Side-chain replacements in a minibinder against a Rieske domain

The target was a Rieske (2Fe-2S) iron-sulfur domain protein from Cyanophyceae.

Target sequence: MAKSKVASTSEVSGDKVLKAKVNGQPVLVSKSGDSYCAIAGKCPHLNLPMSKGKVENGTITCPFHGSKFDLCSGKNVEWVDSFVGIPLPGVAKKMVAMGKEPTDVASFAVSQEGEDLYIDA

Starting minibinder sequence: SEQEEELEDLLELLFDAVQKLAKEVANSGSSNPTEAIVLLSMAFIRLIERLRESSSESELSLLLG

Predicted structure:
Amino acid sequence: MAKSKVASTSEVSGDKVLKAKVNGQPVLVSKSGDSYCAIAGKCPHLNLPMSKGKVENGTITCPFHGSKFDLCSGKNVEWVDSFVGIPLPGVAKKMVAMGKEPTDVASFAVSQEGEDLYIDA
Amino acid sequence: SEQEEELEDLLELLFDAVQKLAKEVANSGSSNPTEAIVLLSMAFIRLIERLRESSSESELSLLLG
């Protein structure tokens, strides 16, 4: 598997994500304590970009429909609950989900060589 | 791809506009702002479907230009 450089350590902070590209696909890179994490950058609900999402408590919330993912594991924490930050009632959540079940995003191991960060794609 | 990047830029631009519209609807004093937000959320899904069906370079260039 080939490694891809995705960032320098100076570009990544603990309170936001860095959008990078790996093999043409968006990846969100973040810092967790003294280590670095990476997940796929599109929400599996409607394949929409998550880079503008709110980062809080080690998670990112998709800005479009509120699905929430762990920034290191990619595990889904919450599924479709809002529209652009405005809560949806329960039946509307099911309509907006479009039959999609809660789904994780891919996560990637991040390695560091000096000031450079890499992932296997 | 260049087409994929252009679509991503358009989607990020759409987020800002749609969020602004949704906030205006929520704050309008309408008798049923919840119903309006639900309708807007469904209209947004339809828009995304149309943009993906119409993702030829010429149509994306027209929308972006």

All structures and binding outcomes described here were computed, not measured.

Threonine in place of the binder's Ser41 was predicted to be unfavorable for binding. Serine, in the second helix, lay against the target's Phe83, and threonine kept that contact and also reached Val96. The added contact did not explain the decline, though a side chain that branches so near the backbone may have fitted poorly.

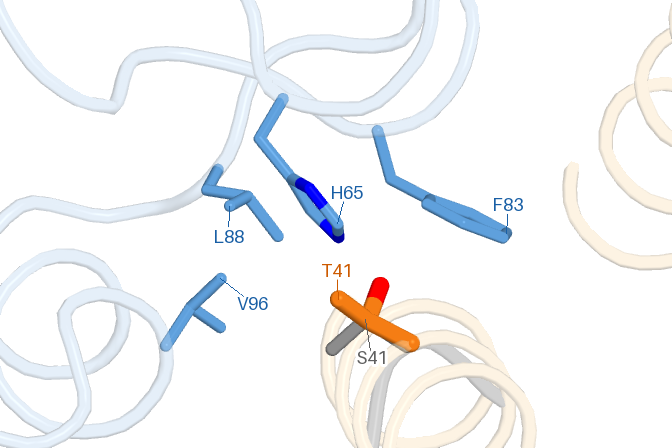
Threonine in place of Ser41 near His65, Phe83, Leu88 and Val96, with the old side chain gray, the new one orange and target residues blue. In every panel, a dashed line is a polar contact in that particular model; only those that persist from model to model count as bonds in the text.

For serine in place of the binder's Arg52, the modelled consequence was much weaker binding. From the second helix, arginine had hydrogen-bonded to the backbone of the target's Leu46 and Asn47. Serine was presumably too short to reach that loop, and the candidate could not be placed reliably on the target.

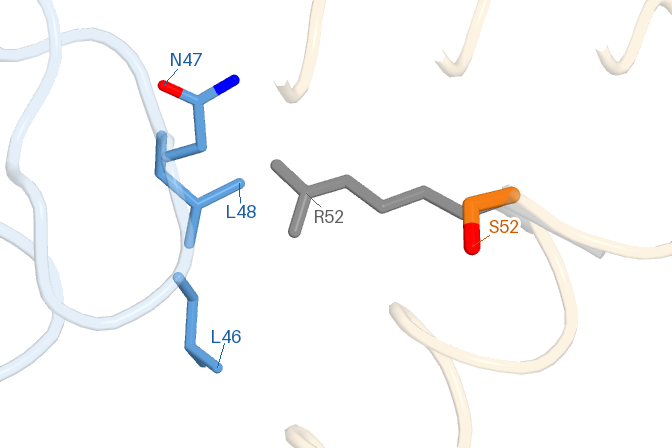
Serine in place of Arg52, near the target's Leu46, Asn47 and Leu48.

Serine in place of Phe15, in the first helix, probably left the binder holding less tightly, according to the prediction. The ring had rested on the target's Lys52, Pro63, Phe64 and Val84. The new binding arrangement was uncertain, but so small a residue could hardly have covered that patch.

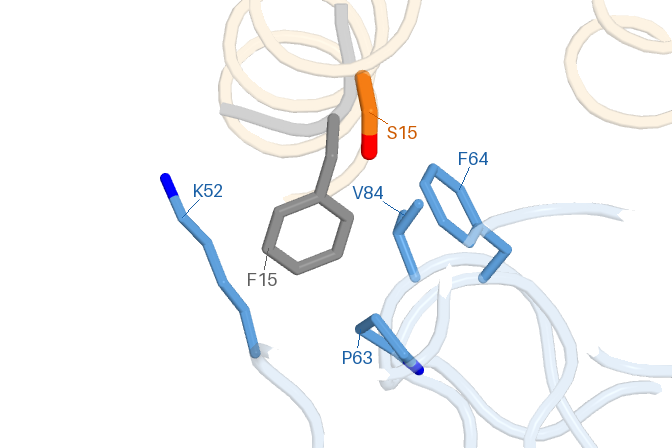
Serine in place of Phe15, near the target's Lys52, Pro63, Phe64 and Val84.

Leucine in place of the binder's Met42 had essentially no predicted effect. Methionine, in the second helix, touched the target's Met95 and Val96, while leucine touched only Met95. The Val96 contact seemed dispensable, and methionine stayed.

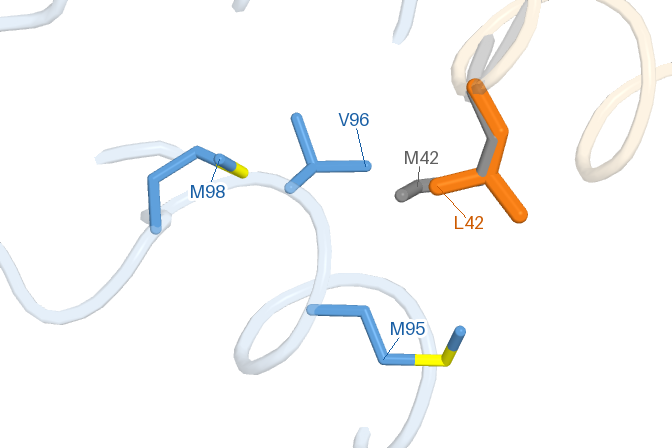
Leucine in place of Met42, near the target's Met95, Val96 and Met98.

With phenylalanine in place of the binder's Ile37, computed binding worsened sharply. Isoleucine had nestled against the target's Ile86 from the second helix. No dependable complex emerged, perhaps because a rigid ring was too bulky there.

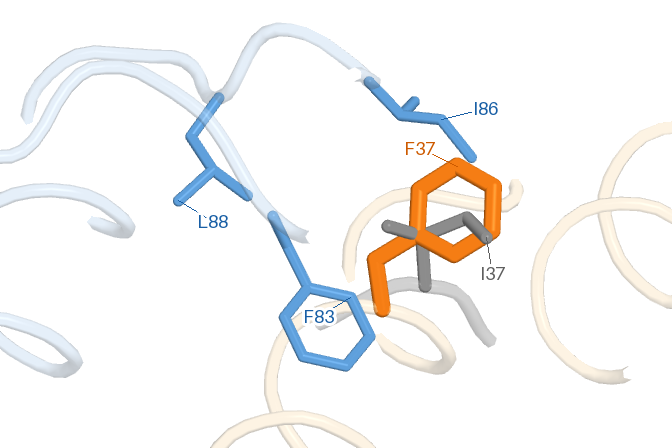
Phenylalanine in place of Ile37, near the target's Phe83, Ile86 and Leu88.

Valine in place of Arg52 was expected to leave the binder far less tightly attached. Its position on the target was again uncertain. Valine's side chain cannot donate hydrogen bonds, so both replacements suggested that the backbone of the target's Leu46 and Asn47 called for a long donor.

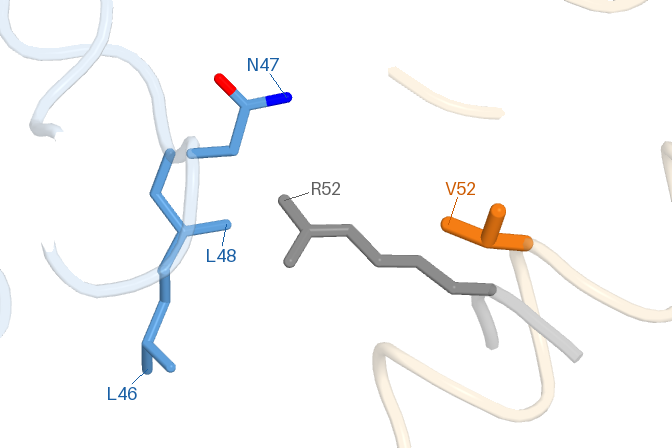
Valine in place of Arg52, near the target's Leu46, Asn47 and Leu48.

Leucine in place of the binder's Val18 was predicted to be about neutral. This first-helix position extended its contact from the target's Phe83 to Phe64 and Val84 as well. Losses elsewhere, including salt bridges to the target's Lys42 and Lys52, may have offset the gain, and valine was retained.

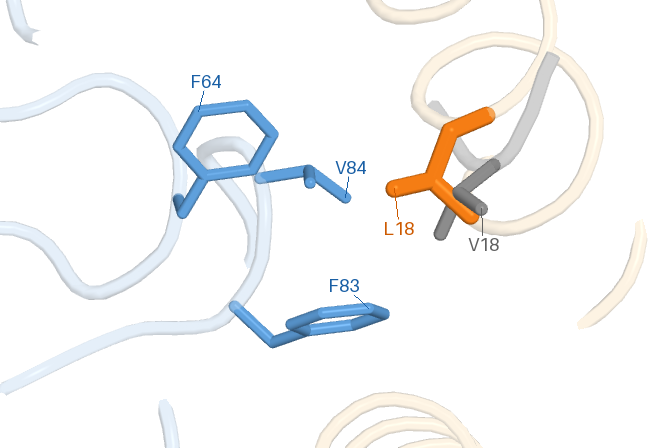
Leucine in place of Val18, near the target's Phe64, Phe83 and Val84.

For histidine in place of the binder's Phe44, modelled binding held. Phenylalanine, in the second helix, lay against the target's Phe64, His65 and Phe83, and histidine kept both phenylalanine contacts while salt bridges shifted elsewhere. Another flat ring apparently served about as well, but it was not adopted.

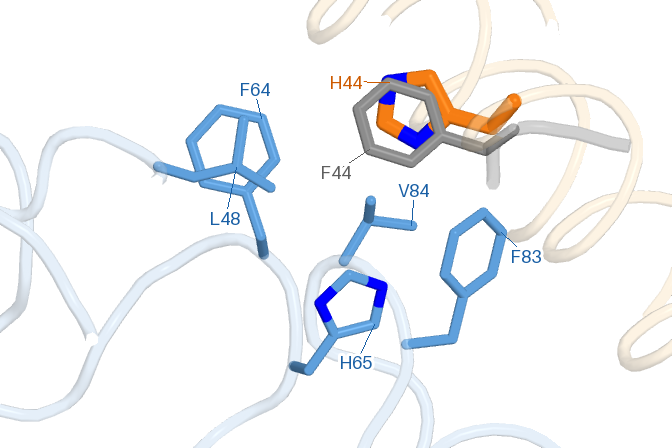
Histidine in place of Phe44, near the target's Phe64, His65 and Phe83.

Aspartate in place of Glu8 probably left the binder gripping more tightly, by the prediction. Glutamate, in the first helix, formed salt bridges with the target's Lys21 and Lys42. Aspartate kept the Lys42 bridge and settled against Pro49, while the binder's Glu4 gained a hydrogen bond to the target's Asn47. The shorter acid may have allowed a snugger fit. This candidate became the best design so far, and Asp8 was carried forward.

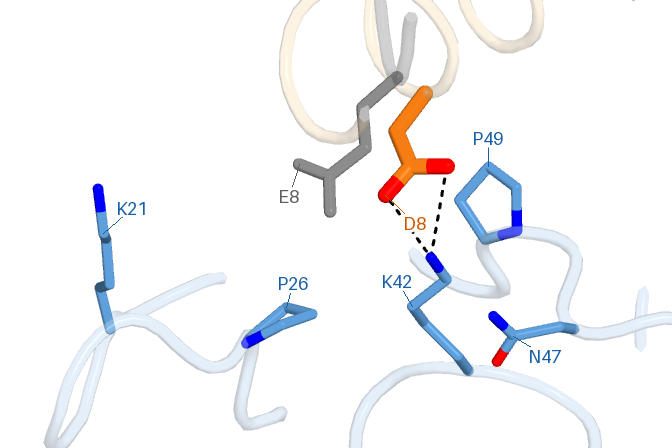
Aspartate in place of Glu8, near the target's Lys21, Lys42, Asn47 and Pro49.

Valine in place of the binder's Leu11 made little predicted difference against the new best design. Leucine, in the first helix, touched the target's Pro49, and valine touched Leu48 and Phe64 too. Either hydrophobic residue seemed adequate, and leucine remained.

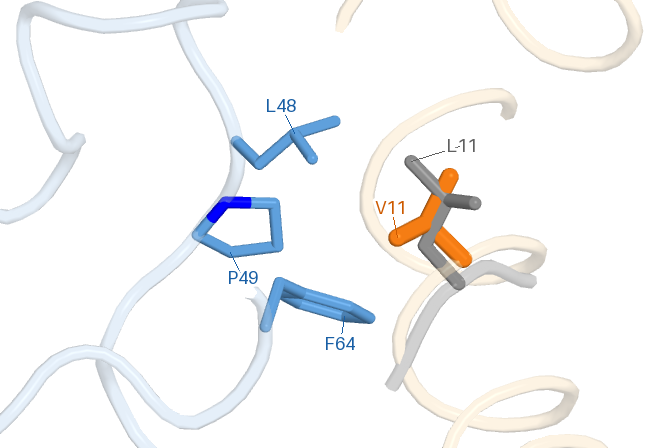
Valine in place of Leu11, near the target's Leu48, Pro49 and Phe64.

With tyrosine in place of the binder's Glu12, computed binding worsened. This first-helix glutamate had a salt bridge to the target's Lys19, a hydrogen bond to Ser51 and contacts with Pro49 and Lys52. Tyrosine gave up the bridge but added contact with Phe64 and hydrogen bonds to the backbone of Pro49, Ser51 and Lys52. These perhaps could not compensate for losing a negative charge beside the lysines.

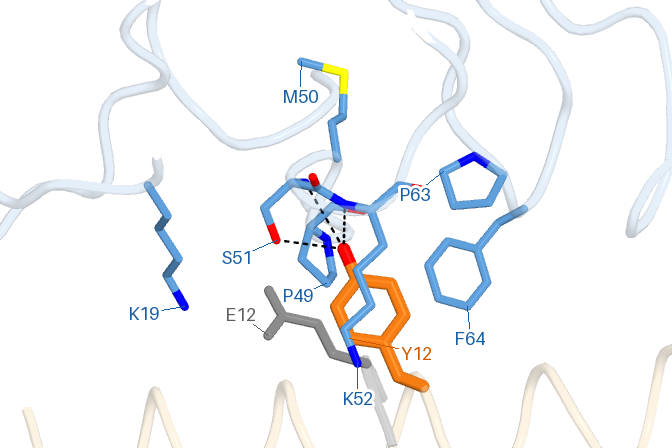
Tyrosine in place of Glu12, near the target's Lys19, Pro49, Ser51, Lys52 and Phe64.

Phenylalanine in place of Ser41 was expected to leave the binder holding much less tightly. Where serine met only the target's Phe83, the ring also reached Leu46, His65, Val96 and Met98. It may have crowded the site while offering His65 no hydrogen-bonding partner.

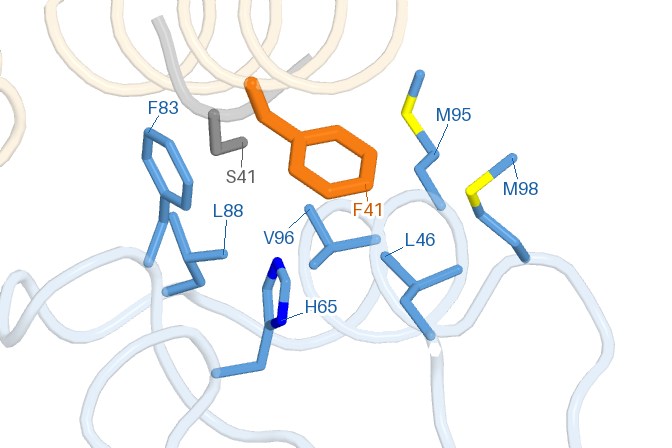
Phenylalanine in place of Ser41, near the target's Leu46, His65, Phe83, Val96 and Met98.

Proline in place of the binder's Ser41 was predicted to be unfavorable. It added the target's Val96 to the Phe83 contact, but the binder's Thr34 and Val38 came away from the target's Pro89. Proline lacks the backbone hydrogen that helices rely on and may have distorted this one.

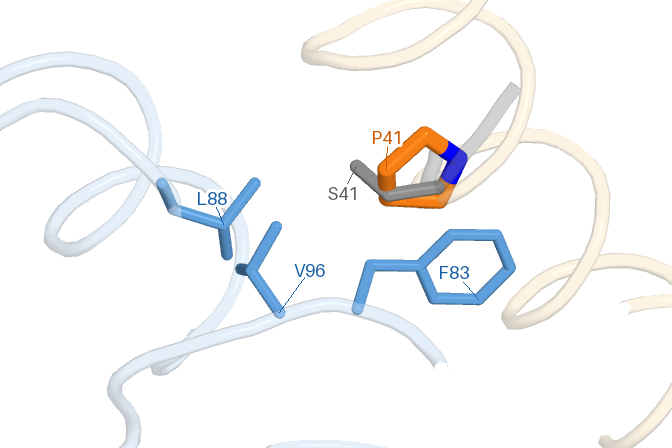
Proline in place of Ser41, near the target's Phe83, Leu88 and Val96.

For isoleucine in place of the binder's Phe44, modelled binding fell steeply. The ring had lain against the target's Phe64, His65 and Phe83, and without it no convincing complex formed. Since histidine had been tolerated, a flat aromatic shape seemed to matter more than hydrophobicity alone.

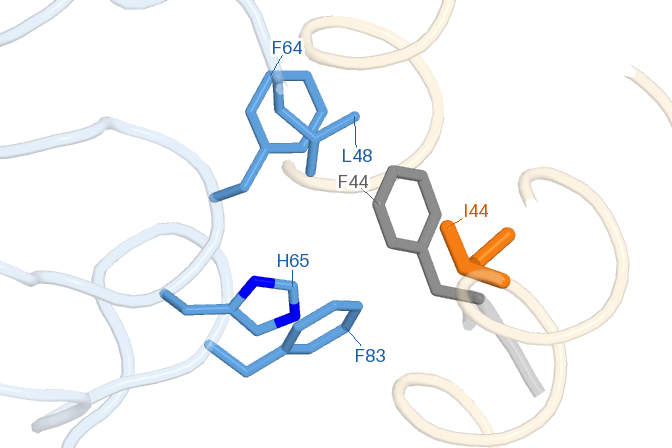
Isoleucine in place of Phe44, near the target's Phe64, His65 and Phe83.

Glycine in place of Glu12 probably loosened the binder's predicted hold. Glutamate's links to the target's Lys19, Pro49, Ser51 and Lys52 gave way to no lasting contact. As with tyrosine, the missing charge was a plausible cause, and glycine also tends to destabilize helices.

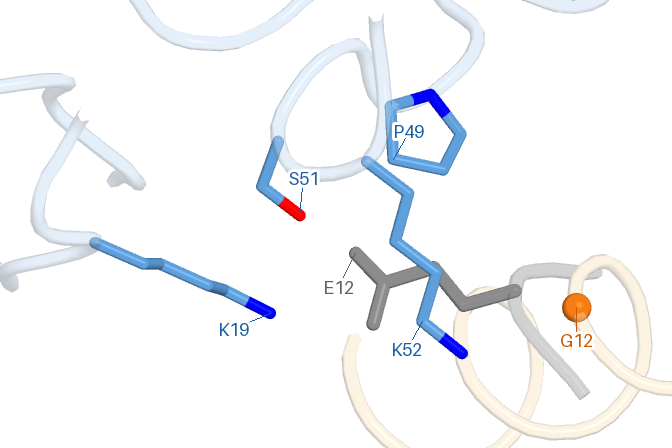
Glycine in place of Glu12, near the target's Lys19, Pro49, Ser51 and Lys52.

Arginine in place of the binder's Phe15 was predicted to be favorable. It preserved the ring's contacts with the target's Pro63, Phe64 and Val84 and added a hydrogen bond to the Pro63 backbone. Unlike serine, it was long enough to cover the patch, and its polar tip probably supplied the advantage, even though the binder's Glu12 lost its bridge to the target's Lys19. Arg15 joined Asp8 in the best design so far.

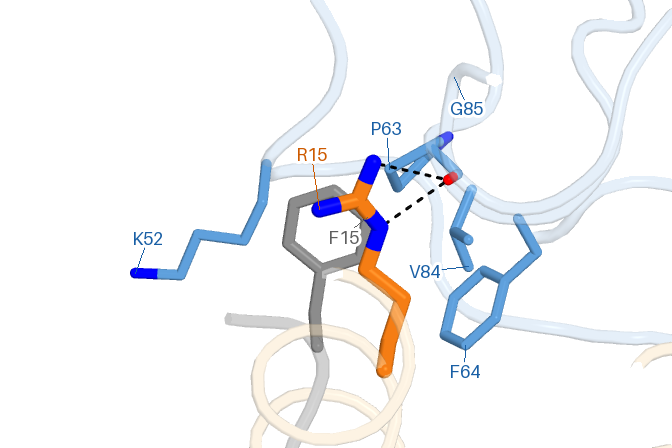
Arginine in place of Phe15, near the target's Pro63, Phe64 and Val84.

With histidine in place of the binder's Ser41, computed binding improved. Serine had touched only the target's Phe83, whereas histidine also lay against His65, Val96 and Met98 and hydrogen-bonded to His65. Threonine, proline and phenylalanine had all added contacts without that bond and fared worse, so the benefit probably came from a compact ring with a polar partner. This replacement was kept.

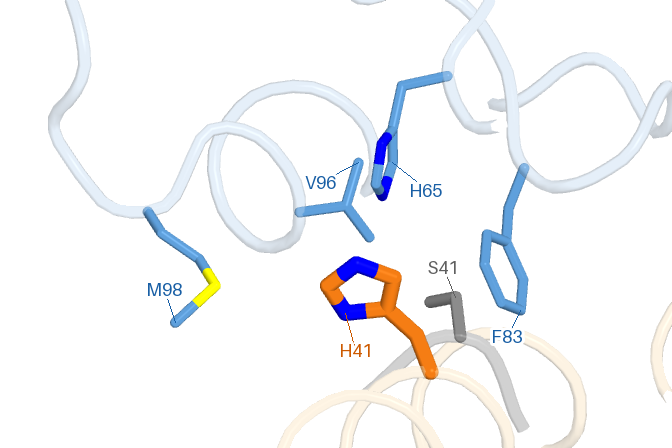
Histidine in place of Ser41, near the target's His65, Phe83, Val96 and Met98.

The best design overall combined Asp8, Arg15 and His41. It had a confidently modelled interface and was predicted to bind far better than the starting design.

Final sequence: SEQEEELDDLLELLRDAVQKLAKEVANSGSSNPTEAIVLLHMAFIRLIERLRESSSESELSLLLG

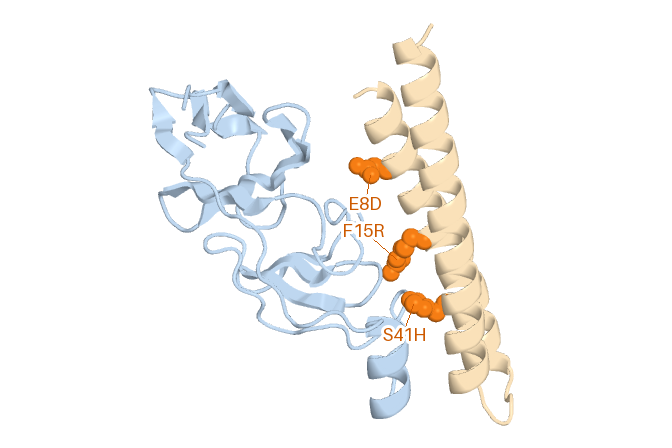
The whole final complex, with the target pale blue, the binder pale orange and the side chains that differ from the start as orange spheres.

On the binder's first helix, the predictions favored a short acid at position 8 for the target's Lys42, glutamate at 12 beside its Ser51 and Lys52, and arginine at 15 to cover Pro63, Phe64 and Val84 while bonding to the backbone. On the second helix, they favored histidine at 41 facing the target's His65, a flat ring at 44 against Phe64 and Phe83, and arginine at 52 for the backbone of Leu46 and Asn47. Binder positions 11, 18 and 42 tolerated the modest hydrophobic swaps tried.

The predictions argued against tyrosine or glycine at 12, serine at 15, phenylalanine at 37, threonine, proline or phenylalanine at 41, isoleucine at 44 and short side chains at 52. Added contact alone did not reliably improve predicted binding, and side chains that matched both the shape and the polar groups of the target fared best.